# Side-chain replacements in an antibody Fv against an Fe-S hydro-lyase domain

A proline-rich loop flanked by helices poses a mixed chemical problem: a binder must cover nonpolar rings while finding hydrogen-bond partners for the amides and exposed backbone beside them. The site considered here belongs to an Fe-S hydro-lyase tartrate dehydratase beta-type catalytic domain-containing protein, and the binder is an antibody Fv. None of these antibodies has been made or assayed; all structures and binding effects are predictions.

Target sequence: MSKVHHLTSPFSEEVIRSLHAGDTVYFDGPLFGIRDLTQIHIFDHNNPPPVSLEGMPCIHTAPSLRKVGDKWEKICVGTTTSTRMDRFTPGLIGQYGVRAIIGKGGLYQGSLDAMKKYGAVYLAIVGGAAALETEQIEEVEAVYFEELHPEALYRFRVKNFGPLTVAMDSHGVHLYDQVTENVKKKLPEIYAKLGVL

Starting Fv: VH: EVQLVESGGGLVQPGGSLRLSCAASGFKRNDPAMNWVRQAPGKGLEWVGQIRNEFMGRTTHYAESVKGRFTISRDDSKNSLYLQMNSLKTEDTAVYYCARYGNTEPNQLYWGQGTTVTVSS VL: DIVMTQTPLSLSVTPGQPASISCKSSQSLEDDYGFSLLNWVLQKPGQSPQRLIYEASNRDSGVPDRFSGSGSGTDFTLKISRVEAEDVGVYYCMQKHETQTFGQGTKLEIK

Backbone model:
């Protein structure tokens, strides 16, 4: 029994705890873009973000942007595979209060444990077209750590961003593992029906 | 309201020991790295050292002038930072400050009011 | 430790006039990604220190735009375009490239 949620960032712990694996999410508000080099800068080299990430969604992205004068304009903003950045996720959640990680492919057990402990979720973009994701981003409001572009820290404003699937919830459920376990449980029945016998 | 309060300063003889504390309150989360900074009378600021939290590898770092004599520790359950000072010298006489980020918008560095250490015969 | 050298050590300025403070490091403060790991800090009389500029050129929130930072490598500058009476105090540069080190400080006074 999945639900559809229409949320506004920044997210409270109460809101995040109401989400369950398999639910669909749309949201309005600020969204931070982040990737490997910014997280290395923050965690490996001890350079804290210059702004608060408390309650914020963070999307794994290396966006194509154009700098026009003192402003940044979007060209294309898509998502990337999250697993390479798994080691940073407990710190984003536990240290800086990030409450949603958005990307493709999910994260590992250490990140799931942090999401359960501190109250955060992983939101998967399923079949995301970069054009649709780019359309839902209304503005690039700021870029921090600009030297790291296209892996800087970006603040976007979004409208009706989604659909997103809760792939890892704050209750210790990982949707991809659930699907895998259900297939494993049904495999003996499938072999019997197909006449492997 | 965020607050940092240093304590434990006092008068001590050369070769003596002293333990400073810094209590943090009003912050939402423990700091990734907490610092000690000192200022001798009529002198400029001197960074003493830093301790990082579990997400940053729990490492400690010291200025060369105090390495081997000072030890920084933290107790996150009490939101507290400590400085154990051994083999004190007259040049260690200073006001000692603790400093951390507030994890706020903007993410500013906060400093305490300081505690005075005097090393004199 | 990296040695930070500030010039001048003392500065007396007529209100409304510009001021400039130089900071030179004994080695480059650039990291592998091109960040200049240099902050400017102000200690006003009787107050705890406050950061003005981070990563050489970025003003902290609430810092007036008459303050600006520039420079890279080993040479950095803090400029105040029009000094005001509230700007009195001691200005420090501070590197965080390896450990952390303050300059000697520059005392700013009103003429």
């Amino acid at each position: 029994m999945s639900k559809v949620h229409h949320l506004t960032s920044p997210f409270s712990e109460e809101v995040i705890r109401s989400l369950h694996a398999g639910d669909t999410v749309y949201f309005d508000g600020p969204l931070f873009g982040i990737r490997d080099l910014t997280q290395i800068h923050i965690f490996d080299h001890n350079n804290p973000p210059p702004v608060s990430l408390e309650g914020m969604p963070c999307i794994h992205t290396a966006p194509s942007l154009r700098k026009v004068g003192d402003k940044w304009e979007k060209i294309c903003v898509g998502t990337t595979t999250s697993t390479r950045m798994d080691r940073f996720t407990p710190g984003l959640i536990g240290q800086y209060g990030v409450r949603a990680i958005i990307g493709k492919g999910g994260l590992y057990q250490g990140s799931l444990d942090a999401m359960k402990k501190y109250g955060a979720v992983y939101l998967a973009i399923v079949g995301g077209a970069a054009a649709l994701e780019t359309e839902q981003i209304e503005e690039v409001e700021a870029v921090y750590f600009e030297e790291l572009h296209p892996e800087a820290l970006y603040r976007f404003r979004v409208k009706n961003f989604g659909p997103l699937t809760v792939a890892m919830d704050s209750h210790g459920v990982h949707l991809y593992d659930q699907v895998t376990e259900n297939v494993k449980k049904k495999l003996p029945e499938i072999y019997a029906k197909l006449g492997v016998l | 309201e965020v607050q940092l309060v240093e304590s434990g300063g006092g008068l001590v003889q050369p070769g003596g020991s002293l333990r400073l504390s810094c209590a943090a309150s009003g912050f939402k989360r423990n700091d990734p790295a907490m610092n000690w900074v000192r200022q001798a009378p009529g002198k400029g600021l001197e960074w003493v050292g830093q301790i990082r939290n579990e997400f940053m590898g729990r490492t400690t770092h010291y200025a060369e002038s105090v390495k081997g004599r000072f030890t920084i520790s933290r107790d996150d359950s009490k939101n507290s930072l400590y400085l154990q000072m051994n083999s004190l010298k007259t040049e260690d006489t200073a006001v000692y400050y603790c400093a951390r980020y507030g994890n706020t918008e903007p993410n500013q560095l906060y400093w305490g009011q300081g505690t005075t250490v005097t090393v004199s015969s | 430790d990296i040695v930070m050298t500030q010039t001048p050590l003392s500065l007396s300025v007529t209100p409304g006039q510009p001021a400039s403070i130089s900071c030179k490091s004994s080695q480059s403060l650039e990291d592998d990604y091109g960040f200049s790991l240099l902050n400017w800090v102000l200690q006003k009389p009787g107050q705890s220190p406050q950061r003005l500029i981070y990563e050489a050129s970025n003003r902290d929130s609430g810092v007036p735009d008459r303050f600006s930072g520039s420079g890279s490598g080993t040479d950095f500058t803090l400029k105040i375009s029009r000094v005001e009476a509230e700007d009195v105090g001691v200005y420090y540069c501070m590197q965080k490239h390896e450990t952390q080190t303050f300059g000697q400080g520059t005392k700013l006074e009103i003429k």

Numbering is sequential along each chain, without an antibody numbering scheme. Binder residues are labelled VH or VL, and unlabelled residues belong to the target. Each mutant is compared with the parent sequence, meaning the best design up to that point.

## VL K96E

VL K96E is a large predicted loss for binding. In CDR-L3, VL Lys96 hydrogen-bonds to Asn47 and the Asn46 backbone, whereas glutamate only grazes His45, and the Fv shifts. This part of the loop probably needs a hydrogen-bond donor, which a carboxylate cannot supply.

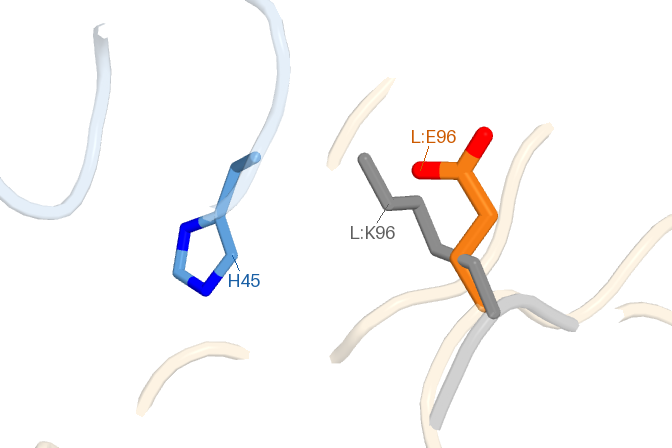
VL K96E near target His45, with the old side chain in gray, the new one in orange and the target in blue. Only one of the repeated predictions is pictured each time, with dashes for its possible hydrogen bonds; only those that persist from model to model count as bonds in the text.

## VH A33Y

VH A33Y is expected to leave the Fv binding about as tightly as before. VH Ala33 in CDR-H1 scarcely reaches Asn46, while tyrosine rests against Asn46 and Pro48. Losses elsewhere, including the salt bridge from VH Lys28 to Glu54, may offset the added packing. Alanine is retained.

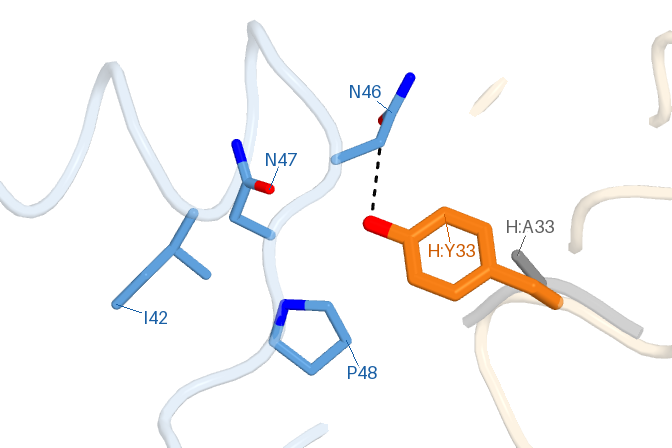
VH A33Y with target Ile42, Asn46, Asn47 and Pro48.

## VH P32Y

The modelled interaction of VH P32Y loses much strength against the parent sequence. VH Pro32 in CDR-H1 lies against Gln95, but the mutant cannot be placed reliably on the target, so its contacts offer no explanation. The loop may depend on the compactness or rigidity of proline.

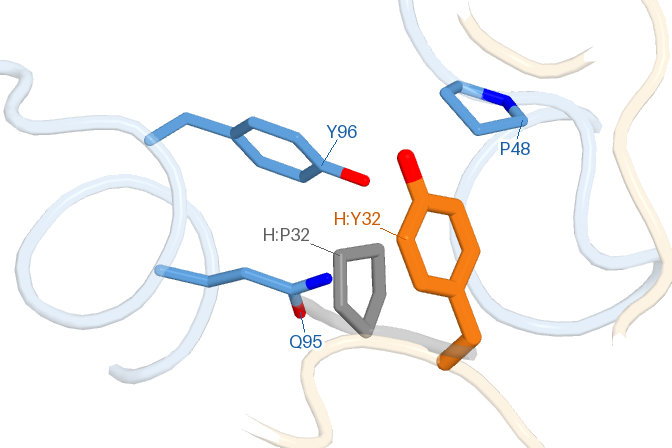
VH P32Y with target Pro48, Gln95 and Tyr96.

## VH N53D

Predicted binding after VH N53D is better than that of the parent sequence. This CDR-H2 residue hydrogen-bonds to Gln95 in both forms, and aspartate also packs against it. VH Arg52 and VH Asn103 gain hydrogen bonds to Phe43 and Ser52, respectively, although the VH Lys28 salt bridge is lost. A carboxylate may be the better acceptor for the glutamine amide. The replacement is carried forward.

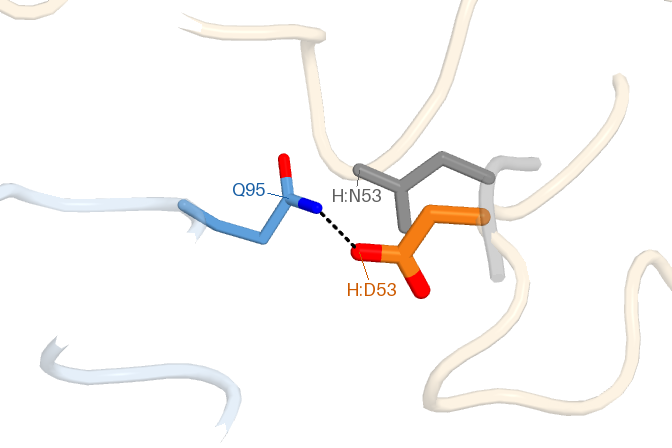
VH N53D beside target Gln95.

## VH R29K

Computed binding by the VH R29K mutant trails far behind that of the parent sequence. VH Arg29 in CDR-H1 forms a salt bridge with Glu54 and lies along Gln95, Tyr96 and Gly97, close to the like charge of Arg99. Lysine only hydrogen-bonds to the Gln95 backbone, and the Fv moves. In this background, the broad guanidinium group seems to steady the pose in a way that charge alone does not.

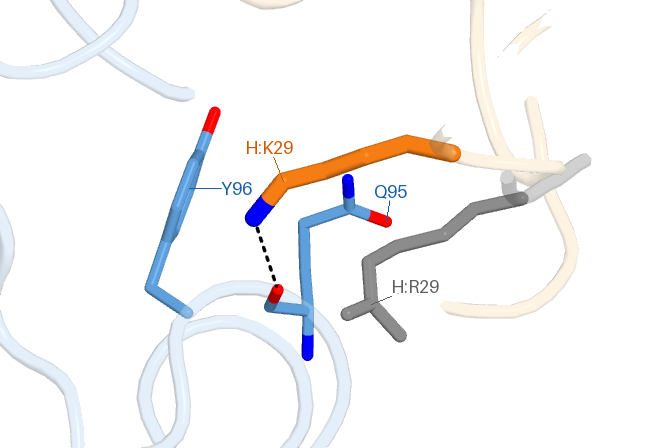
VH R29K near target Gln95 and Tyr96, with the parent overlaid on the new pose.

## VH N107P

When modelled, VH N107P appears to impair binding. VH Asn107 in CDR-H3 hydrogen-bonds to the backbone at Pro49 and Pro50 and contacts Pro50 and Val51. Proline sits against Pro48 and Pro50 without those bonds. It has neither a side-chain amide nor a backbone NH, and its packing apparently fails to compensate.

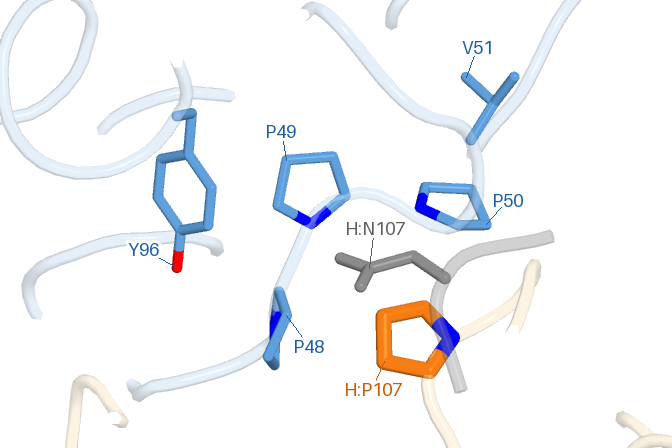
VH N107P with target Pro48, Pro49, Pro50, Val51 and Tyr96.

## VH Y101K

VH Y101K is a major loss for predicted binding. The ring of VH Tyr101 in CDR-H3 covers Pro48; lysine instead hydrogen-bonds to the Asn46 backbone in an altered pose. Aromatic faces pair well with proline rings, and a flexible, charged chain is probably a poor substitute.

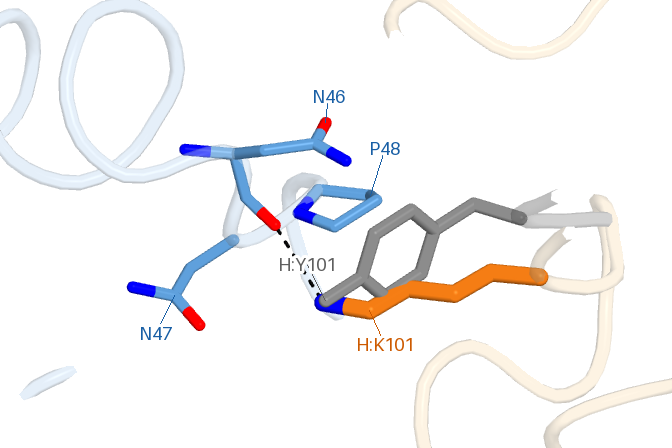
VH Y101K near target Asn46, Asn47 and Pro48, with the parent overlaid on the new pose.

## VL Y54K

VL Y54K is expected to leave the Fv binding less tightly. The framework residue VL Tyr54 rests on Pro50, whereas lysine merely brushes Asn47. The Fv shifts, and VH Arg29 loses its salt bridge to Glu54, suggesting that tyrosine helps position the wider interface.

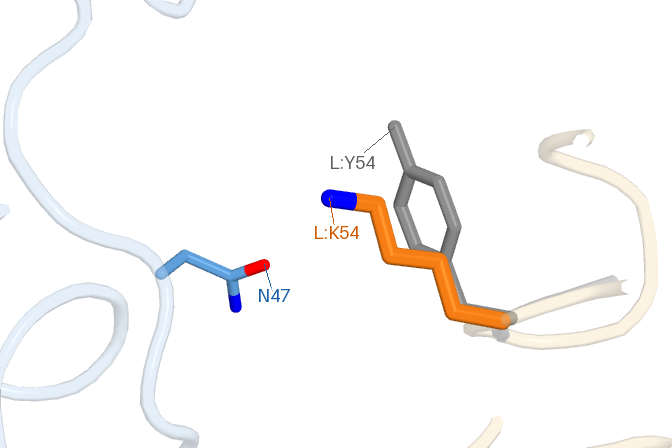
VL Y54K near target Asn47, with the parent overlaid on the new pose.

## VH F55Y

The computed interaction of VH F55Y weakens sharply against the parent sequence. VH Phe55 in CDR-H2 lies over Pro90, Gly91, Gln95 and Tyr118. Tyrosine exchanges the Gln95 contact for Gly94 and hydrogen-bonds to Tyr118. Despite new polar contacts elsewhere, VH Gln50 and VH Arg52 lose contacts with Asn46, and VH Met56 leaves Phe43. Accommodating the hydroxyl may disturb the rest of CDR-H2.

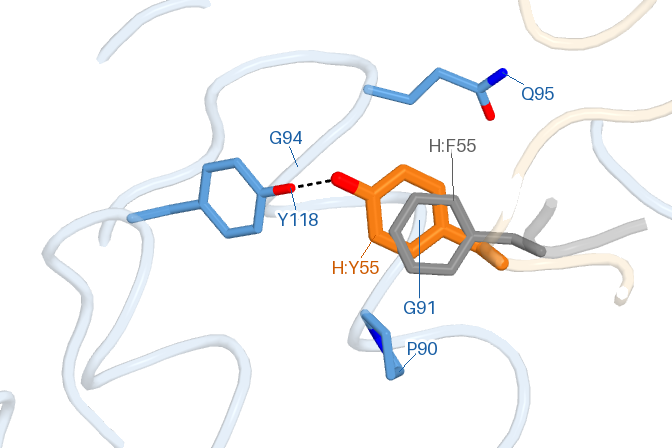
VH F55Y with target Pro90, Gly91, Gly94, Gln95 and Tyr118.

## VL Y54F

Predicted binding after VL Y54F is worse than that of the parent sequence. Phenylalanine preserves the contact with Pro50 and adds Phe145, while VL Tyr33 loses its packing on Leu148. These small changes do not clearly explain the result, but an aromatic ring alone seems insufficient here.

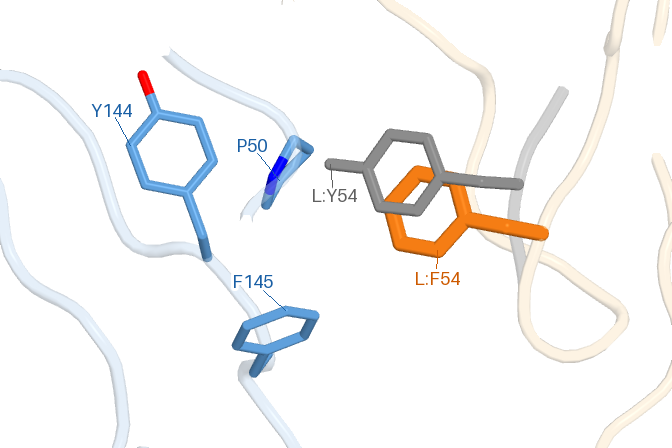
VL Y54F with target Pro50, Tyr144 and Phe145.

## VH N103Y

Modelled binding by the VH N103Y mutant falls far short of that of the parent sequence. VH Asn103 in CDR-H3 makes backbone-mediated hydrogen bonds with Ser52 and Gln95 and touches Tyr96. Tyrosine still meets Tyr96 and bonds to Gln95, but the backbone links disappear and the pose changes. The ring is probably too large to bridge loop and helix in the same way.

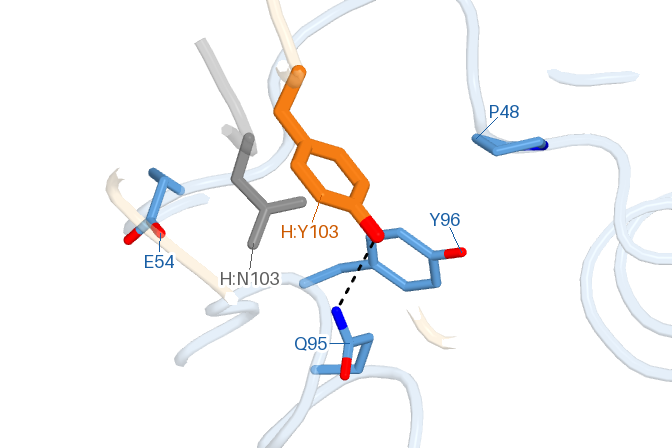
VH N103Y with target Pro48, Glu54, Gln95 and Tyr96.

## VH N103S

In the model, VH N103S appears to impair binding severely. Serine hardly reaches Gln95 and reproduces neither the hydrogen bonds of asparagine nor its packing on Tyr96. Since both larger and smaller polar residues fare badly, the length and geometry of the amide seem to matter.

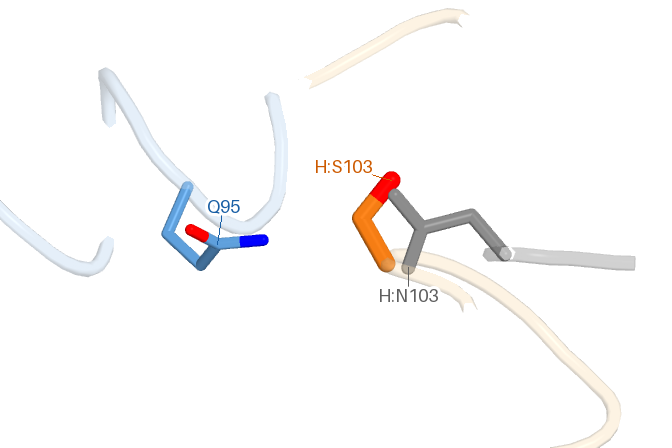
VH N103S near target Gln95, with the parent overlaid on the new pose.

## VH T104G

VH T104G is a large computed loss for binding. VH Thr104 only skims Val51 and Ser52, and glycine only Ser52, so direct contacts explain little. The Fv shifts, possibly because glycine loosens a CDR-H3 conformation that the β-branched threonine restrains.

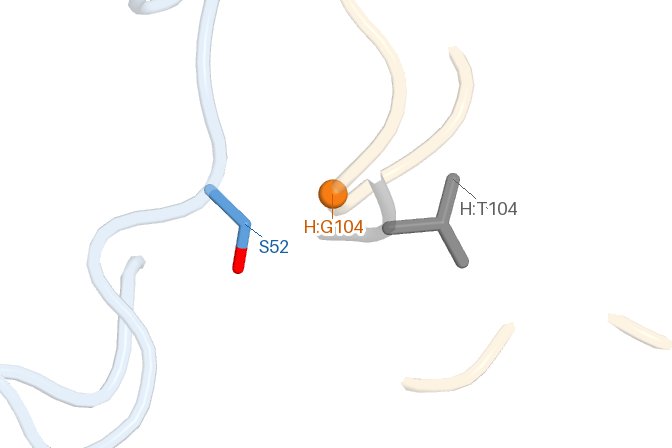
VH T104G beside target Ser52.

## VH E105P

VH E105P is predicted to leave the Fv binding more tightly. VH Glu105 in CDR-H3 contacts Val51 and hydrogen-bonds to the Ser52 backbone. Proline gives up that bond and nestles against Pro50 and Val51, while its neighbour VH Pro106 gains packing on Pro49, Val51 and Ser52. The consecutive prolines plausibly form a stiff, nonpolar surface that matches the target loop. This mutant becomes the parent sequence.

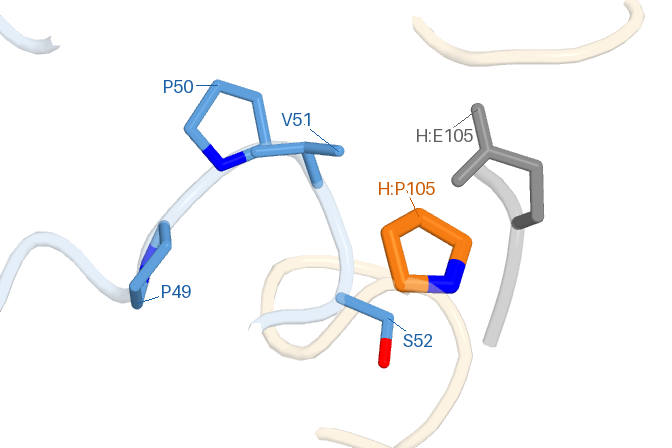
VH E105P near target Pro49, Pro50, Val51 and Ser52, with the parent overlaid on the new pose.

## VH R29K, revisited

With VH N53D and VH E105P present, the modelled interaction of VH R29K roughly keeps the strength of the parent sequence. Arginine here pairs with Glu54 and hydrogen-bonds to the Gly94 backbone. Lysine makes no persistent contact, and VH Pro32 leaves Gln95, so the contacts do not explain the tolerance. Better CDR-H3 packing may have reduced the reliance on CDR-H1. Arginine is retained.

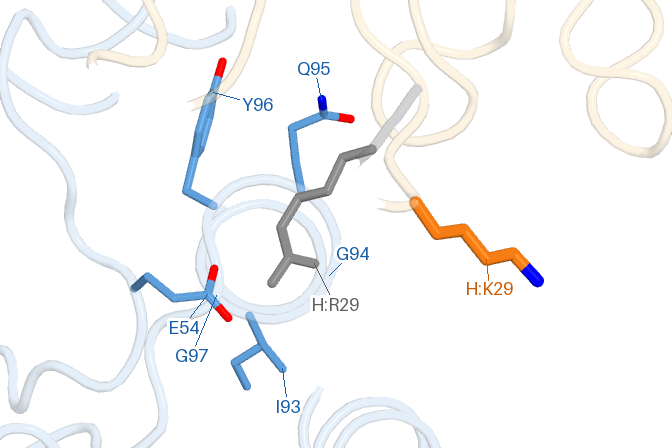
VH R29K with target Glu54, Ile93, Gly94, Gln95, Tyr96 and Gly97.

## The resulting Fv and the preferences of the site

The best design carries VH N53D and VH E105P. It is predicted to bind far better than the starting Fv, and its interface is modelled with confidence.

Final Fv: VH: EVQLVESGGGLVQPGGSLRLSCAASGFKRNDPAMNWVRQAPGKGLEWVGQIRDEFMGRTTHYAESVKGRFTISRDDSKNSLYLQMNSLKTEDTAVYYCARYGNTPPNQLYWGQGTTVTVSS VL: DIVMTQTPLSLSVTPGQPASISCKSSQSLEDDYGFSLLNWVLQKPGQSPQRLIYEASNRDSGVPDRFSGSGSGTDFTLKISRVEAEDVGVYYCMQKHETQTFGQGTKLEIK

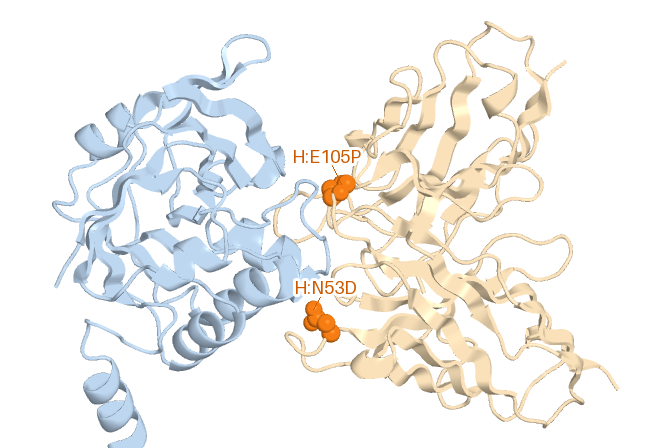
The final complex, with the target in pale blue, the Fv in pale orange and the VH N53D and VH E105P side chains as orange spheres.

Along the target loop from Pro48 to Ser52, the predictions favor rings: VH Tyr101 on Pro48, and VH Pro105 with VH Pro106 across the residues that follow. They also favor hydrogen-bond donors beside this packing, namely VH Asn107 at the Pro49 backbone and VL Lys96 at Asn46 and Asn47.

Around Gln95, the preferred residues are an aromatic without a hydroxyl (VH Phe55), a compact ring (VH Pro32) and a short carboxylate (VH Asp53). VH Asn103, VH Thr104 and VL Tyr54 outperform their tested alternatives, although, like VH Asp53, they are not among the main contacts of the final model. VH Arg29 matters greatly before VH E105P and little afterwards. VL Tyr33, VL Phe35 and VL Glu55 cover the patch around Leu37, His41, Phe145 and Leu148, but their preferences are untested.

Overall, the predictions favor rigid packing on the proline-rich loop with the neighbouring donors preserved. They argue against exchanging tyrosines for lysine, reversing the charge of VL Lys96, replacing VH Thr104 with glycine or VH Asn107 with proline, and treating phenylalanine and tyrosine as interchangeable.